Student: Which surface does this minibinder cover on its target, a DUF1934 family protein from a Mollicutes bacterium?

Target: MSKIQINSILKTSNEVIKKEFMGIIIDNKIIYDEDKIKVTILLNKDQLKMKRETSDYCISFAFSNNCTSKCVYNVKKPNMVIYLNVETKCLIIDDNRIIIEYDLYQEKELIESVMFELMYEVIR

Starting binder: GIEELEKKYGLKVYDLGDEVIVEAKAATLDDAYKIAAEVEEAYEEKGKDALVIQPLKFAKDLSKLIR

Predicted starting complex, target first:
């Protein structure tokens, strides 16, 4: 009950990227490797936190419907933090499916609109 | 030294003792890395850890990290 097959779709204004991964689920936490990126997703009733971490950086999101939050890009060397704003347009957390639509912006300037869908199923 | 960097880049410095918080405003991501590296090196010579914080406009380069 801890191993999962993951299918993700990332859609931006210019791209649609589909990927498959193997991961684990422990209680309300999903963990998988996307090449050298460790992805951790923490699921709560109406909130989703996502961390994408490599040896060089860590980027953290918090999504909640009708909320603006901070995206934190932490660079390990040199020691630096960059803050971006996230506006969650849609967050759906279903059994085995997550949909996140959000705007990424800085100082009221829209940088990117993103749709992220993650579907997962337990393997054995 | 750090006084020259503060003037050159318009830094805001908050000295917390063993650690220093530095606010910078870079125009590009490459400049953000450059400024942070120069600040880190300058404070390393003084035996202090520095953290550079930047509210930047070039997040499109960062959006590639979501992929």
């Amino acid at each position: 009950m801890s191993k999962i097959q993951i299918n993700s779709i990332l859609k931006t204004s210019n791209e649609v990227i589909k990927k498959e991964f193997m991961g684990i689920i422990i209680d309300n936490k999903i963990i998988y490797d996307e090449d050298k990126i460790k992805v951790t997703i923490l699921l709560n009733k109406d909130q989703l936190k996502m961390k994408r971490e490599t040896s060089d950086y860590c980027i953290s999101f918090a999504f909640s419907n009708n909320c603006t939050s901070k995206c934190v890009y932490n660079v390990k060397k040199p020691n630096m933090v960059i803050y971006l704003n996230v506006e969650t347009k849609c967050l759906i957390i279903d059994d085995n499916r997550i949909i996140i639509e959000y705007d990424l912006y800085q100082e009221k300037e829209l940088i990117e609109s993103v749709m992220f869908e993650l579907m997962y199923e337990v393997i054995r | 030294g750090i006084e020259e960097l503060e003037k050159k880049y318009g830094l805001k410095v908050y000295d917390l003792g063993d650690e220093v918080i530095v606010e910078a405003k870079a125009a590009t991501l490459d400049d953000a890395y450059k400024i942070a590296a120069e600040v880190e090196e300058a404070y390393e010579e003084k035996g202090k850890d520095a953290l550079v914080i930047q509210p930047l406009k070039f997040a499109k380069d960062l959006s590639k990290l979501i992929r």

Tutor: It covers a strand edge and the largely hydrophobic sheet beside it. Binder strand 3 pairs with target N79 and V81, helix 2 covers target P78 and M80, and helix 3 lies across target Y73, I82 and L104. All structures and outcomes here are computed predictions, not measurements.

Student: The first step is A32R+A59M. How does it fare?

Tutor: It ranks far worse. These alanines, in helices 2 and 3, sit against target M80 and I111. Longer side chains may crowd those spots, but the variant has no reliable pose to show it.

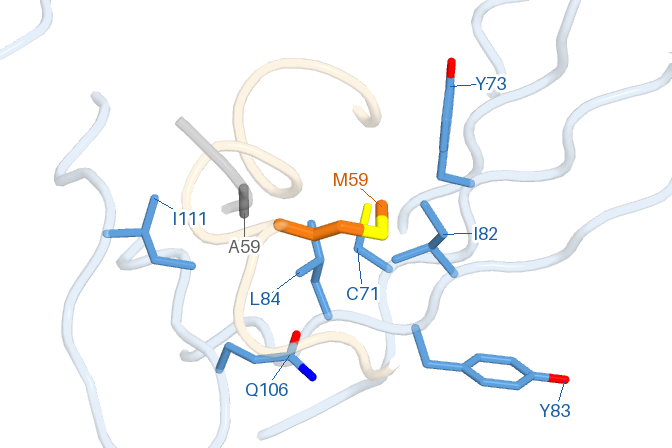
A59M laid onto the earlier pose near target I82, Q106 and I111, with the old side chain gray, the new orange and target residues blue. The close-ups each come from a single predicted structure, whose polar contacts are dashed; the text counts only contacts that most of the models share.

Student: What about E40L+R67Q?

Tutor: Worse, again with an uncertain pose. Binder E40 in helix 2 and the terminal R67 form salt bridges with target K77 and E15, which neutral replacements cannot supply.

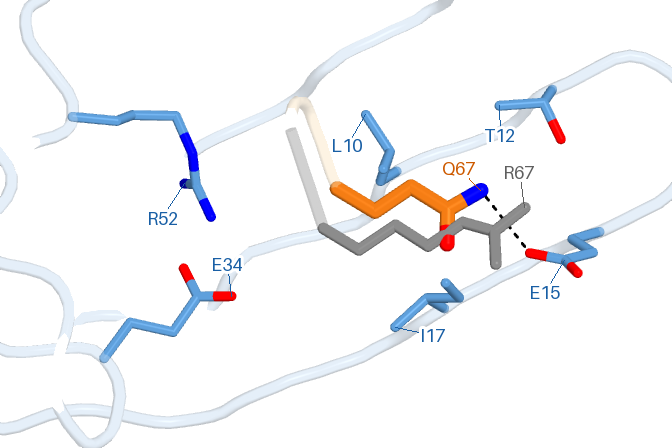
R67Q near target L10, E15 and I17.

Student: And E41K+Q54A?

Tutor: That ranks far better and becomes the incumbent. Position 41 in helix 2 makes no lasting contact either way. In the loop after strand 3, A54 keeps glutamine's contact with target M80 and backbone pairing with V81. Binder I53 gains target V81, and A59 gains Q106 and E109. A smaller residue may allow closer seating, though neither mutation is isolated.

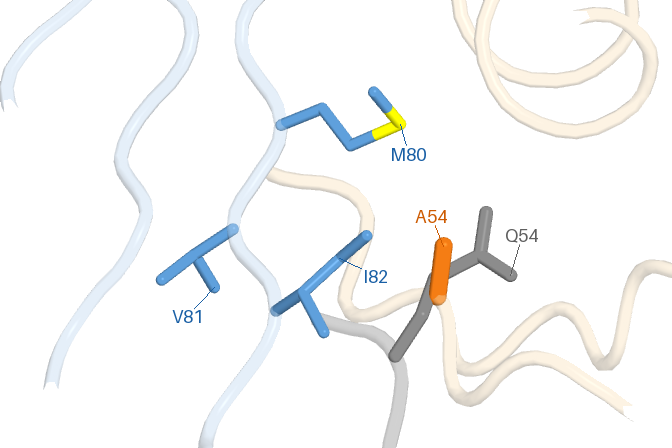
Q54A beside target M80, V81 and I82.

Student: What does A37L+E40G do to helix 2?

Tutor: The ranking hardly moves, so the incumbent stays. Leucine meets target P78 as alanine does, while glycine gives up P78 and the K77 salt bridge. That bridge seems dispensable here.

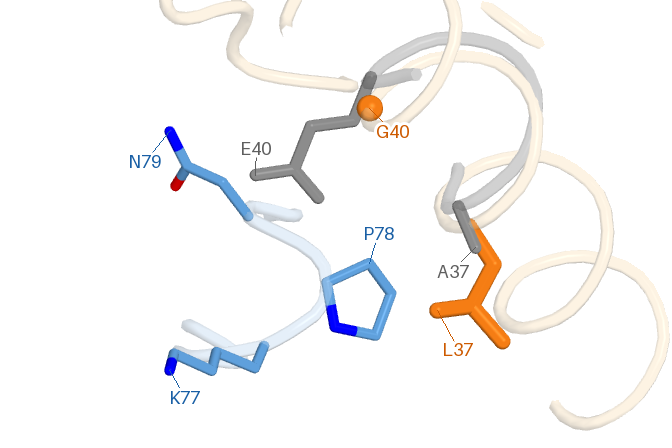
E40G and A37L by target K77, P78 and N79.

Student: How about L29I+A36G, in the same helix?

Tutor: Roughly a tie, and neither is kept. Either residue at 29 only grazes target Y73 and I82. Glycine at 36 loses target M80 and just brushes P78, apparently at little cost.

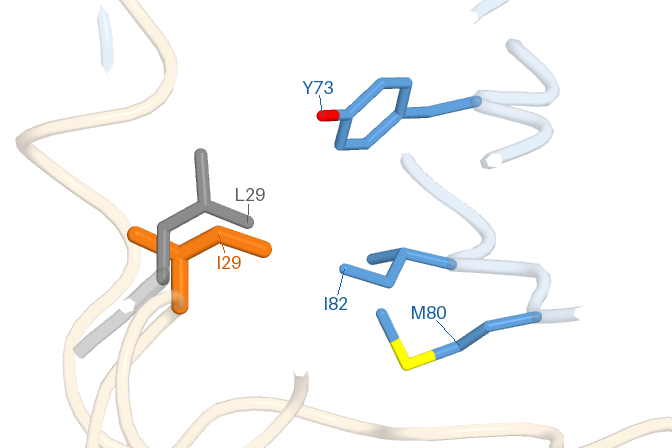
L29I near target Y73, M80 and I82.

Student: What happens with L56Y+L65F?

Tutor: It ranks far worse. In the binder's loop, tyrosine keeps the backbone hydrogen bond to target Q106 but loses leucine's contact with I82. In helix 3, phenylalanine retains target Y57 but loses I59, Y73 and a backbone bond to R52. The rings may fit poorly where leucines nestle.

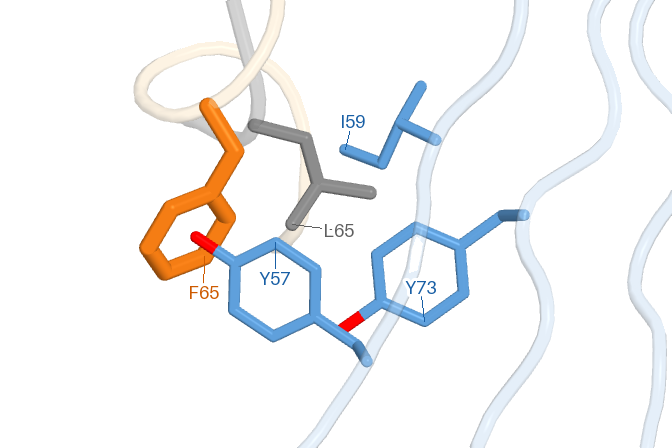
L65F with target Y57, I59 and Y73.

Student: And A50G+L56A?

Tutor: Far worse than the incumbent. G50 in strand 3 preserves the backbone bond to target N79, but A56 no longer reaches target I82, and binder A59 loses Q106 and E109. Both replacements at 56 lose I82, suggesting this contact matters, though glycine could also loosen the strand.

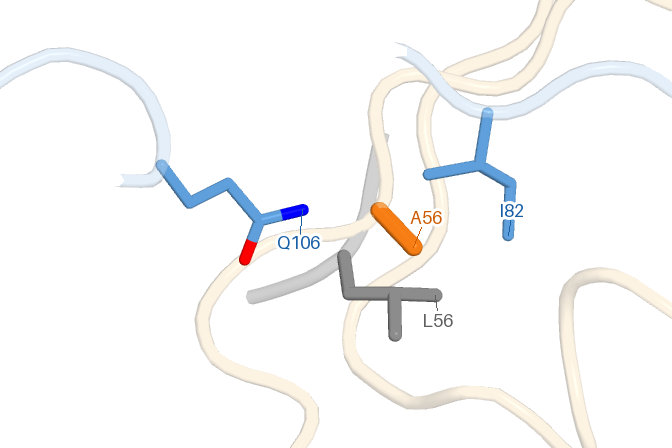
L56A beside target I82 and Q106.

Student: Where does L51T+A54V land?

Tutor: It ranks far worse. In strand 3, threonine hydrogen-bonds to target N79 but gives up leucine's hydrophobic contacts with M80 and V81. V54 keeps alanine's contacts, yet binder V52 loses target M80 and I53 loses V81. One polar bond probably cannot replace that burial.

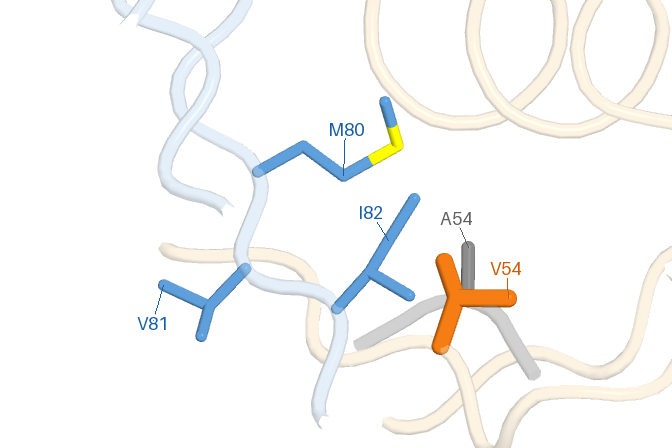
A54V against target M80, V81 and I82.

Student: What of Y33I+A54K?

Tutor: The pair ranks far worse. Y33 in helix 2 hydrogen-bonds to target Y73 and covers V75, P78 and M80, whereas isoleucine holds only P78. K54 loses the backbone pairing with target V81. Either loss could explain the drop.

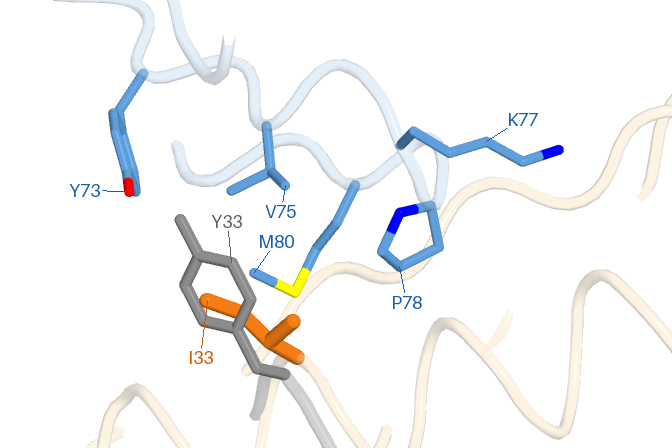
Y33I among target Y73, V75, P78 and M80.

Student: How does L56I+A59V compare?

Tutor: It ranks better and is the new incumbent. I56 preserves the contacts with target I82 and Q106. V59 still touches target Q106 and I111, and rests against E109 in place of a backbone bond. Compact branched side chains may fill this corner more snugly, but other contacts disappear, so the gain is not clearly explained.

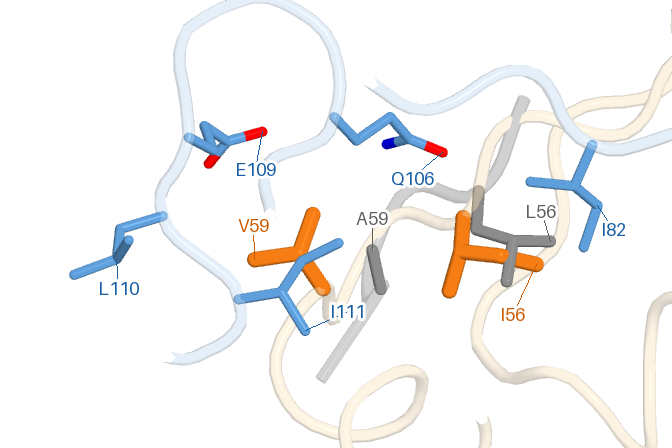
A59V and L56I with target I82, Q106, E109 and I111.

Student: And A32K+R67F?

Tutor: Far worse, without a trustworthy pose. Lysine puts a long charged chain where alanine meets target M80, and phenylalanine cannot form arginine's salt bridge with target E15. Both may contribute.

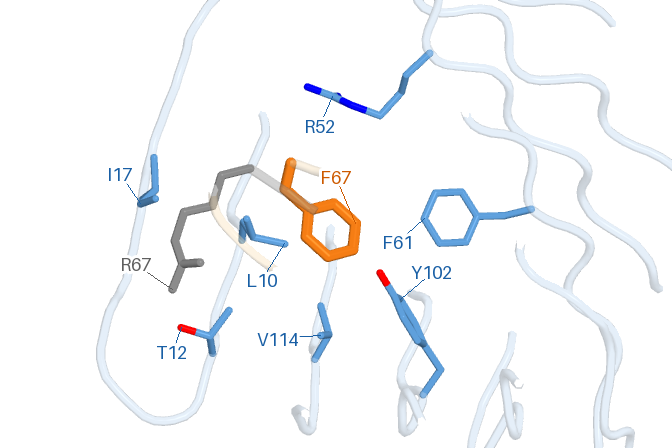
R67F near target L10, I17 and R52.

Student: What comes of Y33R+L62N?

Tutor: This ranks far worse. Arginine merely skims the target patch that tyrosine covers, without the Y73 hydrogen bond. In helix 3, asparagine loses leucine's contact with target I111. Polar side chains seem ill suited to these greasy surfaces.

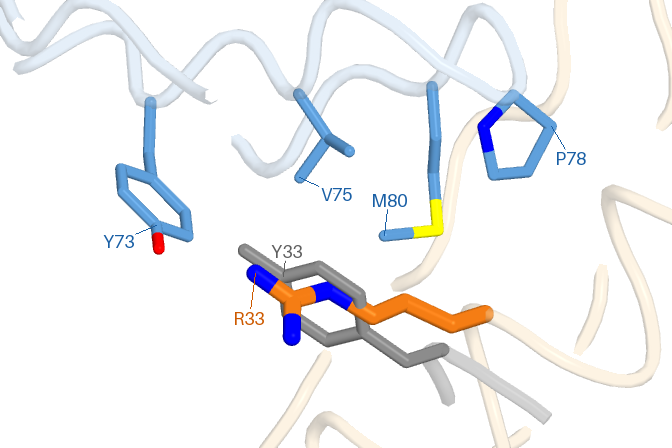
Y33R by target Y73, V75, P78 and M80.

Student: What about A54L+R67M?

Tutor: It falls far below the incumbent. L54 keeps alanine's contacts and adds target I82, but binder I53 loses V81, and V59 loses Q106 and E109. M67 trades target E15, I17 and R52 for L10. Bulk at 54 may shift its neighbors, though the missing salt bridge could matter too.

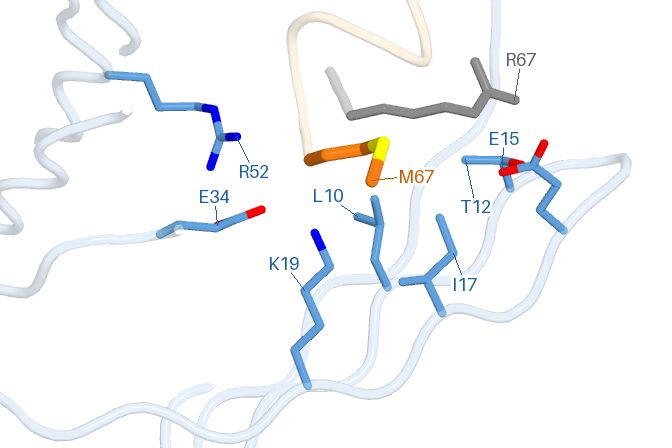
R67M near target L10, E15, I17 and R52.

Student: And V52N+L62M?

Tutor: The ranking is far worse. M62 adds target Y73, I82 and L84 to I111, but N52 loses valine's contact with target M80 and its backbone pairing with N79 and V81. Asparagine favors strands less than valine does, so the disrupted pairing is the likelier cause.

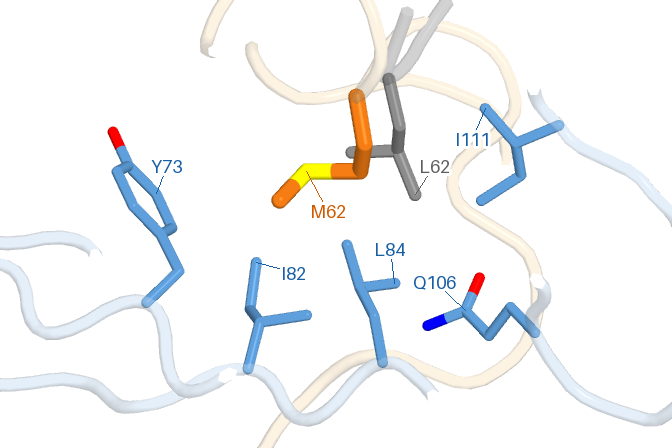
L62M among target Y73, I82, L84 and I111.

Student: How does P55Y+I66F do?

Tutor: It ranks about level, leaving the incumbent in place. The loop proline only grazes target Q106, while tyrosine contacts Q106 and E107 and hydrogen-bonds to E109. In helix 3, F66 keeps target F61 and swaps L10 and V114 for I59, C71, L84 and L104. Losses at binder V59 and L65 may offset these gains.

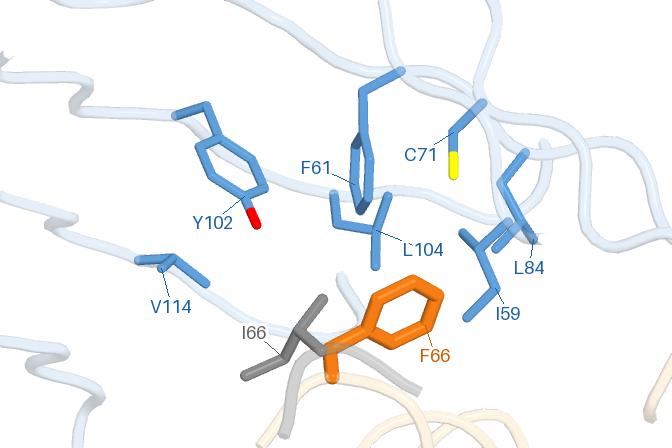
I66F with target I59, F61, L84 and L104.

Student: What does L65S+I66K give?

Tutor: A far worse ranking. Serine loses leucine's contacts with target I59 and Y73, and lysine leaves isoleucine's site at target L10, F61 and V114. Helix 3 apparently needs a hydrophobic face here.

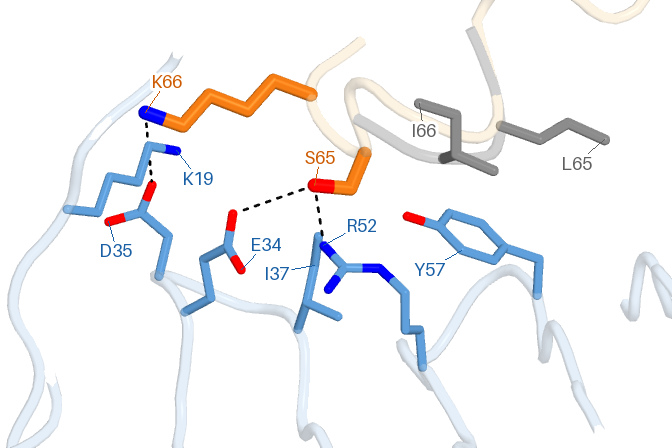
I66K and L65S, with the old binder laid onto the new pose, near target I37, R52 and Y57.

Student: And E40K+L65H?

Tutor: It ranks far worse and has no dependable pose. Lysine would face the like charge of target K77, and histidine is more polar than the leucine covering target I59 and Y73. Their effects cannot be separated.

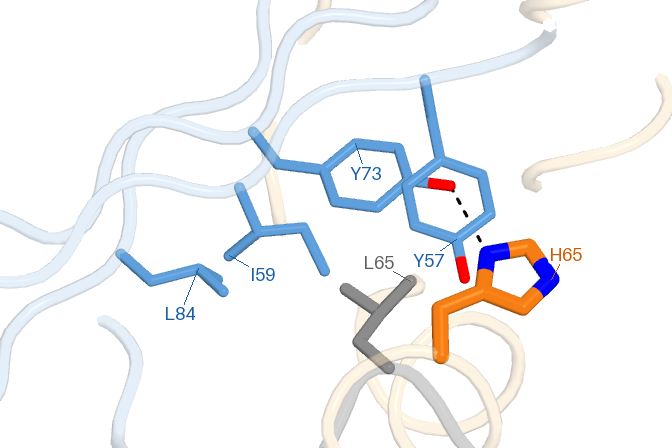
L65H near target Y57, I59 and Y73.

Student: What about L29A+I53V?

Tutor: That ranks far worse. A29 loses leucine's faint touch on target Y73 and I82, while V53 in strand 3 keeps target V81 and Y83. Binder Y33 also loses its Y73 hydrogen bond. Trimming may disturb the binder's own packing, but these contacts hardly explain such a drop.

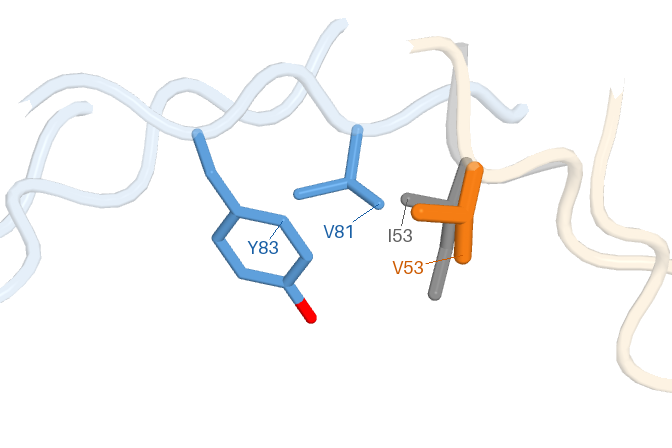
I53V, with the old binder laid onto the new pose, beside target V81 and Y83.

Student: Which design comes out best overall?

Tutor: The one carrying E41K+Q54A+L56I+A59V. It ranks far better than the start, with a confidently predicted interface.

Final binder: GIEELEKKYGLKVYDLGDEVIVEAKAATLDDAYKIAAEVEKAYEEKGKDALVIAPIKFVKDLSKLIR

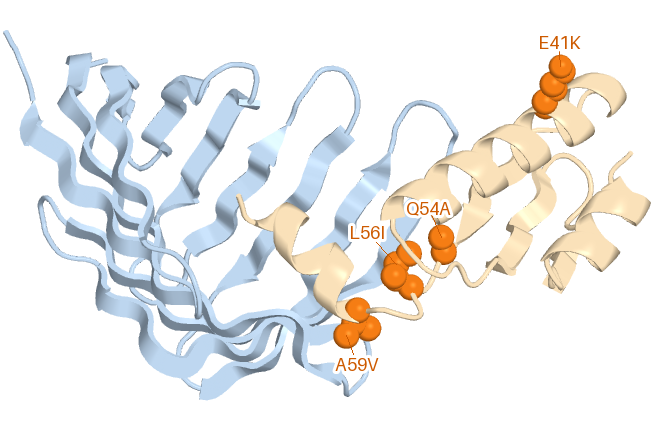
The whole final complex, with the target pale blue, the binder pale orange and side chains changed from the start as orange spheres.

Student: So what does this target want?

Tutor: Mutations come in pairs, so single positions remain inferences. The predictions favor a binder strand paired with target N79 and V81, with hydrophobic L51, V52 and I53 followed by a small A54. They favor small residues at binder 32, facing target M80, and tyrosine at 33, reaching target Y73.

Farther along, they favor isoleucine at binder 56 against target I82, valine at 59 against I111, leucines at 62 and 65, a sizeable hydrophobe at 66 against target F61, and arginine at 67 near target E15. Binder positions 36, 37 and 55 look more tolerant, as does 40, which accepts glycine.

They disfavor long charged residues at 32, bulk at 54, alanine or tyrosine at 56, polar residues on helix 3's contact face, and anything that breaks the strand pairing.